Binder edits against a Hymenobacter VapC family toxin

An arginine stands out from a target helix at this site, a long, charged side chain beside a patch of leucine, isoleucine and valine. The target is a type II toxin-antitoxin system VapC family toxin from Hymenobacter, or possibly one domain of it, and the binder is a 68-residue, two-helix miniprotein. Every structure and every effect on binding described here comes from computation, and none from experiment.

Target sequence: MGSEISPFLLVDSDVLIDWQRGIQQAAEQIAIVQRLSVPAVSVVTRMELIVGSQSREYQQRTEKLLRPFRVVQIDEQISLVANDLVTRFYLSSGLLLPDALIAATALVHRAPLLTKNQRDFQFIPELNVLPYPGAAS

Starting binder: QEERRRARKRIRFQFKFLQALIKKYLKNIKEAGDDGDDGEEKEAKLRSAAREVMSELAEKAAEEEEEQ

In silico complex, binder last:
């Protein structure tokens, strides 16, 4: 049983959008990730960005944006964890399905999560939500 | 002067981010350390890359202090 685990950091869509817009904070943090590990996105995040595309041109921009990122698929373990998270946290904290799948991906892979909306995830035990300063203020 | 203050603030956040990332990955390596010597190699590579980034950030911070 090989334990060939490449460390990666899971990036949420809101940070990706900042990066796409050229926000320097996001660019600098993702550059650090690239030096130490692998930036990654959940396949859920990729699919959300794809279904939001209104033309082939926008879809191609999304694919180009994600080219330096590893896309992490959903497997059975991630599915089971996400189901448990929704069961536990939908009523109490409003955890939505895409966020549950993203959190489950991070938990199963023991990956840190970079998001602008730490409040959306901070209630989930064991999840490593990294610091991301808010607006430049 | 406002531009310099913003640059220094970003560099400080970059140090905090780097430290948090190193801490998480070192913890992960330790908890998977039943791989024997692979853990020591992964830790050495991580620390080497982190030292390089930390040095670059420190240089940038010094440049922002000396810019007149």
């Amino acid at each position: 049983m090989g334990s060939e685990i490449s460390p990666f950091l899971l990036v949420d869509s809101d940070v990706l959008i900042d990066w796409q817009r050229g926000i320097q904070q996001a660019a600098e943090q993702i550059a650090i990730v690239q030096r130490l590990s692998v930036p990654a996105v959940s396949v859920v995040t990729r699919m959300e960005l794809i279904v939001g595309s209104q033309s082939r041109e926008y879809q191609q921009r999304t694919e180009k944006l994600l080219r330096p990122f590893r896309v992490v698929q959903i497997d059975e373990q991630i599915s089971l964890v996400a189901n448990d998270l929704v069961t536990r946290f939908y009523l109490s904290s409003g955890l939505l399905l895409p966020d549950a799948l993203i959190a489950a991906t991070a938990l199963v892979h023991r990956a840190p999560l970079l998001t602008k909306n730490q409040r959306d995830f901070q209630f989930i035990p064991e999840l490593n939500v990294l610091p991301y300063p808010g607006a430049a203020s | 002067q406002e531009e310099r203050r913003r640059a220094r603030k970003r560099i400080r956040f970059q140090f905090k981010f780097l430290q948090a990332l190193i801490k998480k990955y070192l913890k992960n390596i330790k908890e998977a350390g039943d791989d024997g010597d692979d853990g020591e190699e992964k830790e050495a590579k991580l620390r080497s890359a982190a030292r390089e980034v930390m040095s670059e950030l420190a240089e940038k911070a010094a440049e922002e202090e000396e810019e007149q």

The arginine is target R35, which pairs with E52 and E56 on the binder's second helix. The binder's first helix runs across the site, with R10 and Q14 at target E28, F17 and L21 on the nonpolar patch, and K24 and Y25 near target P112. Each mutant is made from and compared with the incumbent, the best design up to that point. Edits always name binder residues.

The mutant with A7->I and F13->G is predicted to be strongly deleterious. Binder A7 has no steady contact, while F13 rests against target P133. Glycine removes that ring and may loosen the first helix, but the mutant cannot be placed reliably on the target, and the two edits cannot be separated.

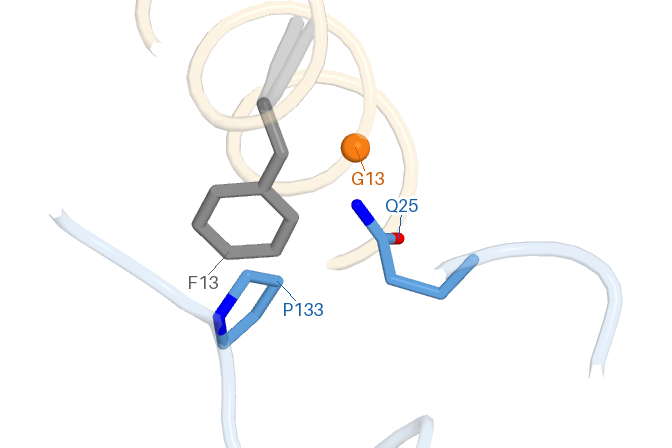
F13->G laid onto the earlier pose near target Q25 and P133, with the old side chain gray, the new one orange and target residues blue. Throughout, dashed lines are the polar contacts of just the one model drawn; the text counts only contacts that most of the models share.

Combining Y25->K, A32->S and E66->A gives a poorer predicted binder. Binder Y25 lies against target P7, S37 and P112 and hydrogen bonds to S37 and the F8 backbone. Lysine meets only target L36 and S37 and makes neither bond, which probably matters more than the edits at the periphery: binder S32 just grazes target I5, and position 66 stays clear of the target.

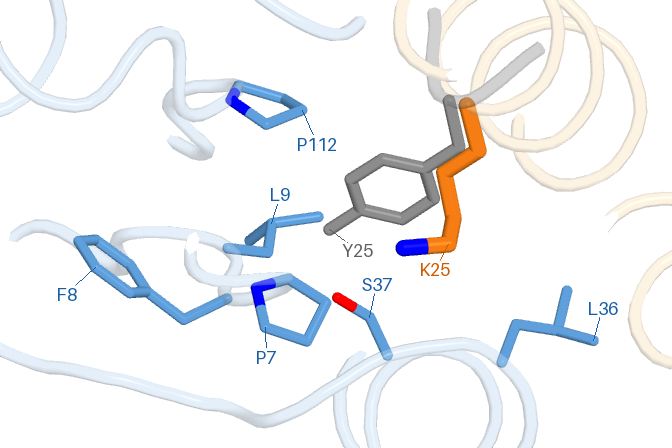
Y25->K with target P7, F8, L36, S37 and P112.

K9->W with F17->V is predicted to be severely damaging, and no dependable complex emerges. Binder K9 makes no lasting contact, but F17 nestles among target L9, Q29, I32, V33, L114 and L130. Valine is probably too short to fill that hydrophobic pocket, though the tryptophan may contribute to the loss.

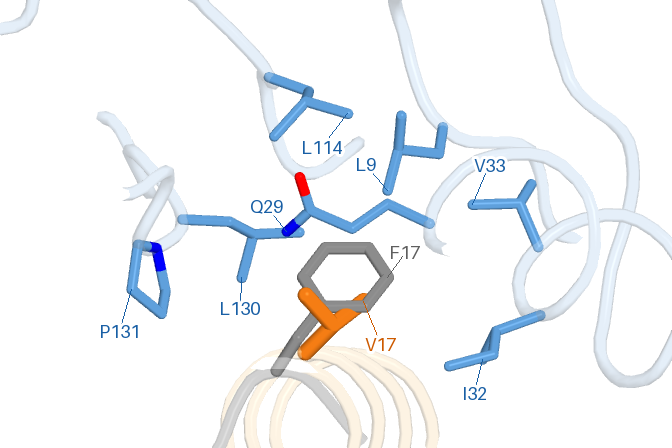
F17->V overlaid on the earlier pose, among target L9, I32, V33, L114 and L130.

Pairing F17->L with A50->E makes a far poorer predicted binder, again without a trustworthy placement. Leucine stays hydrophobic but lacks the broad, flat ring, so greasiness alone may not satisfy the pocket. The other edit adds a charge where binder A50 brushes target L36, which could also be costly.

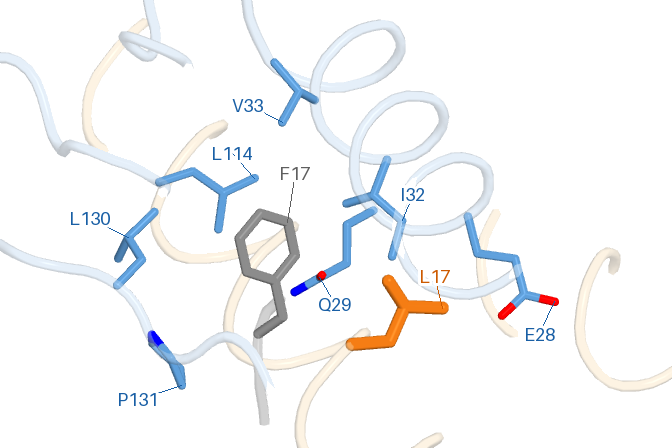
F17->L overlaid on the earlier pose, beside target I32, V33, L114 and L130.

Together, F13->G, K30->R and D34->L are predicted to be deleterious. Binder positions 30 and 34 stay off the target before and after. Glycine gives up the contact with target P133, and hydrogen bonds disappear between binder Q14 and target E28 and between binder Y25 and the target F8 backbone. The first helix may be seated less well in this combination.

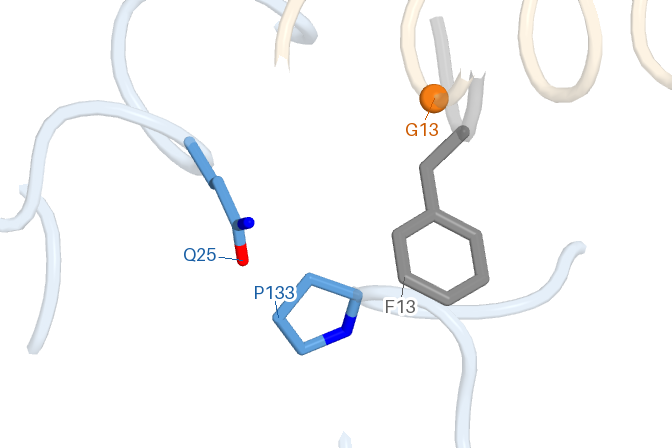
F13->G with target Q25 and P133.

The mutant carrying Y25->K and A32->S is predicted to be highly damaging, with no reliable docked structure. Losing the tyrosine's ring and its hydrogen bonds around target S37 is the likely cause. The same pair fares less badly alongside E66->A, a difference the contacts do not explain.

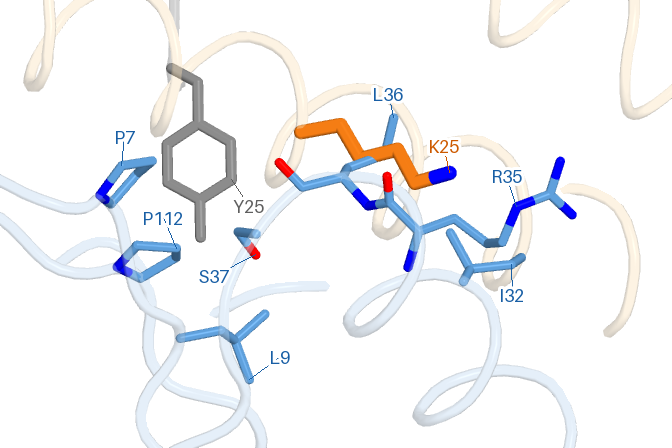
Y25->K laid onto the earlier pose, near target P7, L36, S37 and P112.

F17->Y, L18->F and V53->I yield a much poorer predicted binder whose position on the target is unresolved. Tyrosine keeps the ring but would bring a hydroxyl into a largely nonpolar pocket. The other edits add bulk where binder L18 meets target L36 and binder V53 meets target R35, so crowding is also possible.

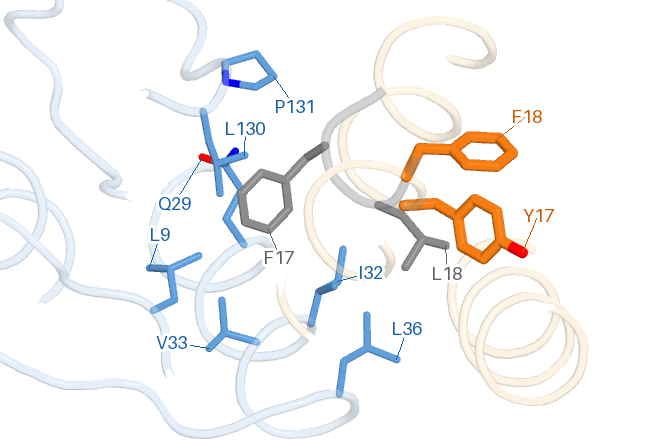
F17->Y and L18->F on the earlier pose, with target I32, V33, L36 and L130.

The set Y25->K, K45->A and A49->E is predicted to be strongly deleterious, and the model settles on no credible complex. Binder K45 has no steady partner, and A49 only skims target R35 and L36. A glutamate there could in principle pair with the arginine, but any such benefit appears too small to offset the loss of the tyrosine.

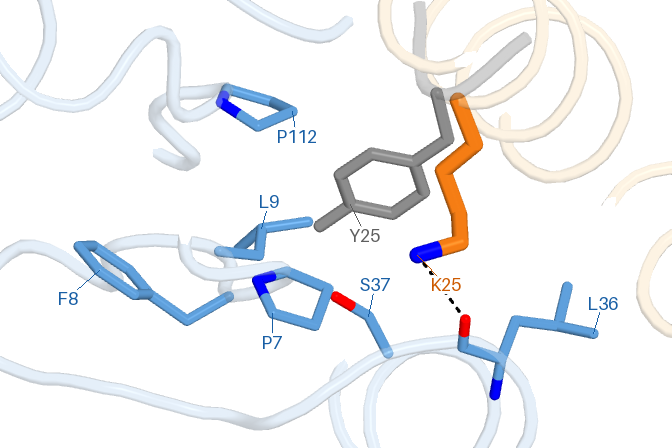
Y25->K with target P7, F8, S37 and P112.

The combination of F13->G, Q14->T and K24->F is predicted to be beneficial, and all three edits pass into the new incumbent. Phenylalanine keeps the lysine's contacts with target P112 and N128 and adds A111, plausibly because a ring suits the nonpolar surface of proline and alanine. Threonine hydrogen bonds to both target Q25 and E28, where glutamine bonded only to E28. Binder R10 now leans on those two residues as well, and binder K60 forms a salt bridge with target E28.

These gains come with losses: binder L18 and L46 ease away from target L36, and the salt bridge from binder E31 to target R110 opens. G13 only brushes the target and also appears in two poorer mutants, so its effect may depend on its neighbors. No single edit can take the credit.

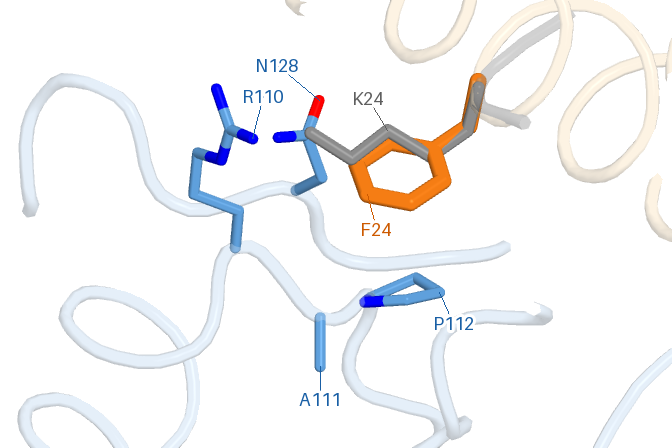
K24->F with target R110, A111, P112 and N128.

With F24->L, E52->D and E56->Y, the mutant is a poorer predicted binder. Leucine still reaches target P112 and N128 but misses A111. Aspartate keeps a salt bridge to target R35, whereas tyrosine at 56 forfeits one and finds no other partner. The bridge from binder K60 to target E28 also goes. Both the smaller side chain at 24 and the lost charge pairs may contribute.

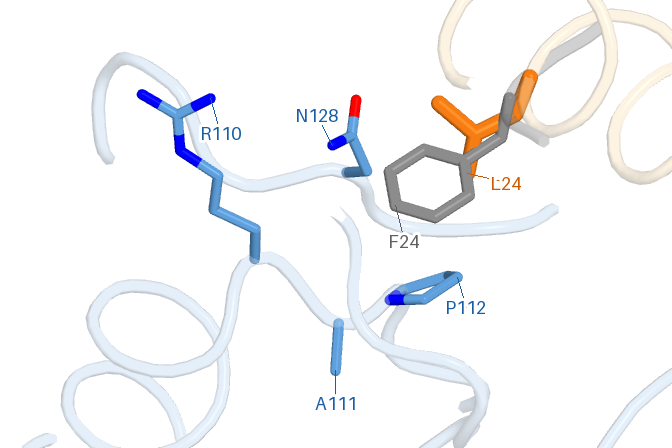
F24->L with target A111, P112 and N128.

F17->Q, L18->E and D38->M are predicted to be very damaging, leaving no convincing bound arrangement. Glutamine would put a polar amide in the hydrophobic pocket, and glutamate a charge near target I32 and L36, which binder L18 lightly touches. Burying either is likely to be expensive. Binder D38 has no regular contact to lose.

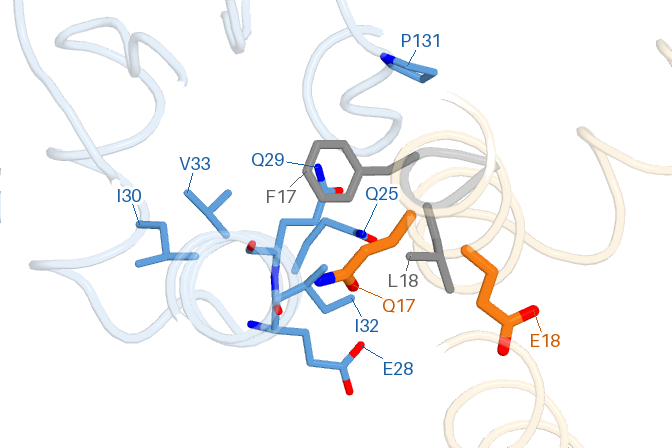
F17->Q and L18->E laid onto the earlier pose, near target Q29, I32, V33 and P131.

The edits R10->F, K16->R and Y25->E are predicted to be deleterious. Phenylalanine lies against target Q25, E28 and P133 but cannot reproduce the arginine's salt bridge to E28 or hydrogen bond to Q24. Glutamate at 25 still bonds to target S37 yet loses P7 and P112, suggesting that this bond alone does not replace the tyrosine. Position 16 grazes target P131 either way. The binder also shifts, and its T14 trades bonds to target Q25 and E28 for one to Q29.

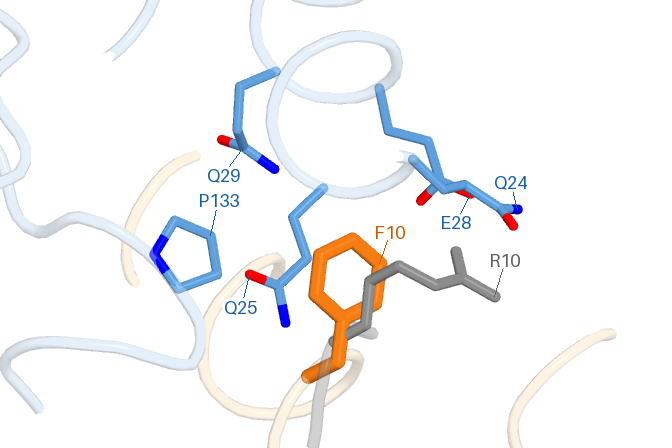
R10->F with target Q24, Q25, E28 and P133.

N28->Q with V53->I is predicted to be advantageous, and both edits join the incumbent. Binder N28 has only slight contact with target R110 at this stage. Glutamine, one methylene longer, hydrogen bonds to the backbone of target S6 and R110 and rests against I5 and S6. Isoleucine keeps the valine's contacts with target I32 and R35 and extends to L36. Extra reach seems useful at both places, although neither edit is tested alone and binder F17 loses contact with target L9.

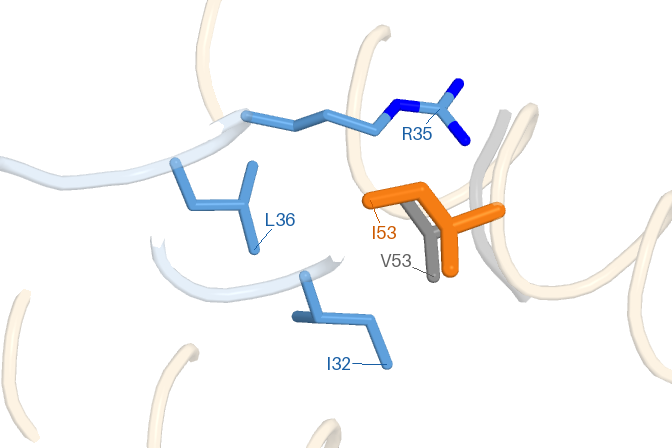
V53->I with target I32, R35 and L36.

The mutant bearing L18->N, Y25->K and K45->A is a far poorer predicted binder. Asparagine skims target I32 and L36 much as leucine does, and position 45 remains out of contact. The clearest change is at 25, where the tyrosine's hydrogen bond and close fit to target S37 give way to glancing contacts with S6, P7, L36 and S37. A flexible, charged lysine again seems a poor match here.

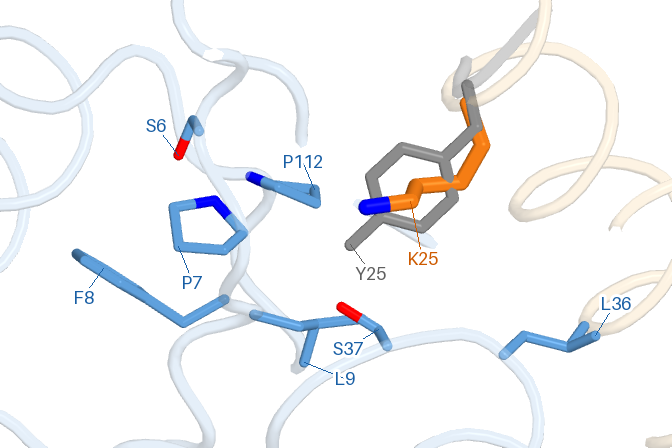
Y25->K with target S6, P7, L36 and S37.

L18->G together with Y25->F is predicted to be damaging. Phenylalanine fits against target P7, S37 and P112, and binder F17 and L21 even gain nonpolar contacts, but the hydrogen bond to target S37 leaves with the hydroxyl. Glycine removes a light contact with target I32 and L36 and may weaken the helix. Either loss could outweigh the added packing.

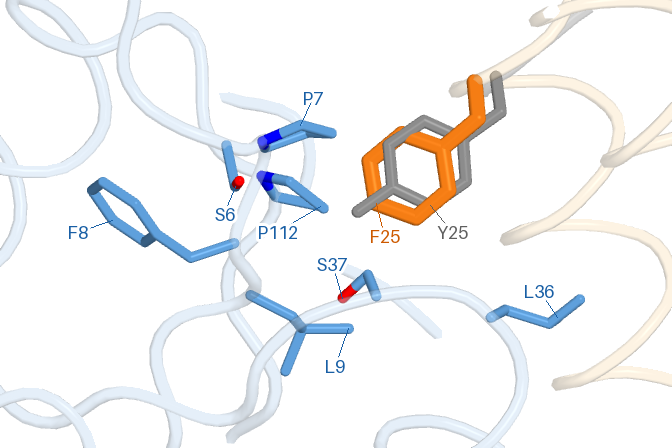
L18->G is accompanied by Y25->F, drawn here with target P7, S37 and P112.

A7->I, E52->R and E63->R are predicted to be beneficial, and all three are kept. The contacts do not explain this. Binder positions 7 and 63 have no steady partner before or after, and arginine at 52 replaces a glutamate now only marginally touching target R35, bringing like charges close together. An effect on the binder's own helices or overall charge is conceivable.

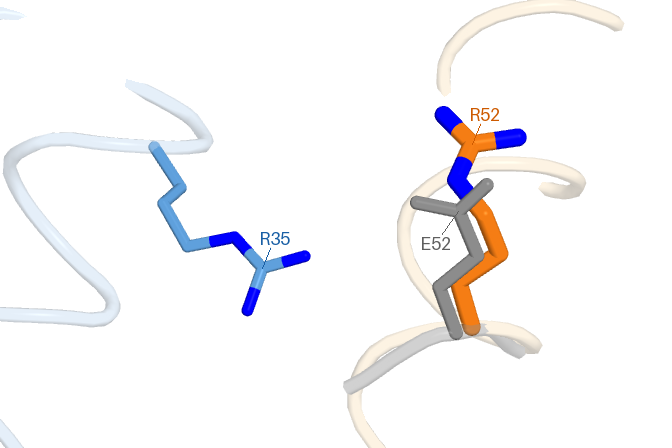
E52->R with target R35.

That mutant is the best design overall, a far better predicted binder than the start, with a confidently modelled interface. It carries A7->I, F13->G, Q14->T, K24->F, N28->Q, E52->R, V53->I and E63->R.

Final binder: QEERRRIRKRIRGTFKFLQALIKFYLKQIKEAGDDGDDGEEKEAKLRSAARRIMSELAEKAAREEEEQ

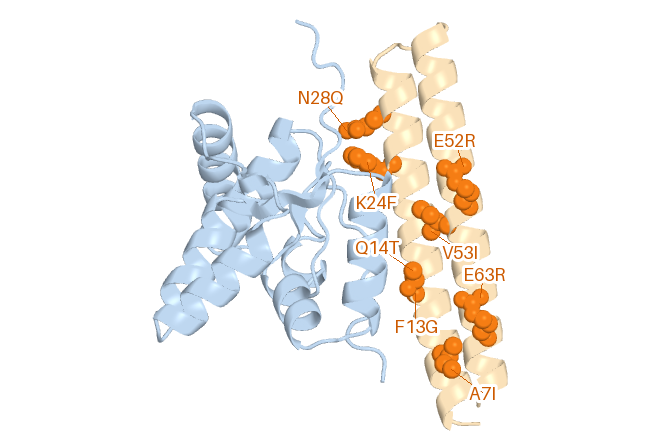
The whole final complex, with the target pale blue, the binder pale orange and side chains that differ from the start as orange spheres.

The predictions favor two aromatic anchors on the binder's first helix: phenylalanine at 17, in the pocket around target I32, V33, L114 and L130, and tyrosine at 25, offering both a ring and a hydroxyl to target S37. Every mutant replacing either fares worse, though always with other edits present. Binder L21, never varied, covers target L9 and L36 between them.

Around these anchors, the favored binder has a ring at 24 against target P112, a glutamine at 28 long enough to reach the target R110 backbone, and an isoleucine at 53 spanning target I32, R35 and L36. Target E28 is met by positive charges at binder 10 and 60 and a hydrogen-bonding threonine at 14. Target R35 keeps an acidic partner at binder 56, while one at 52 appears dispensable. The predictions argue against smaller or more polar residues at 17, against lysine or glutamate at 25, and, less firmly, against giving up the charges at 10 and 56.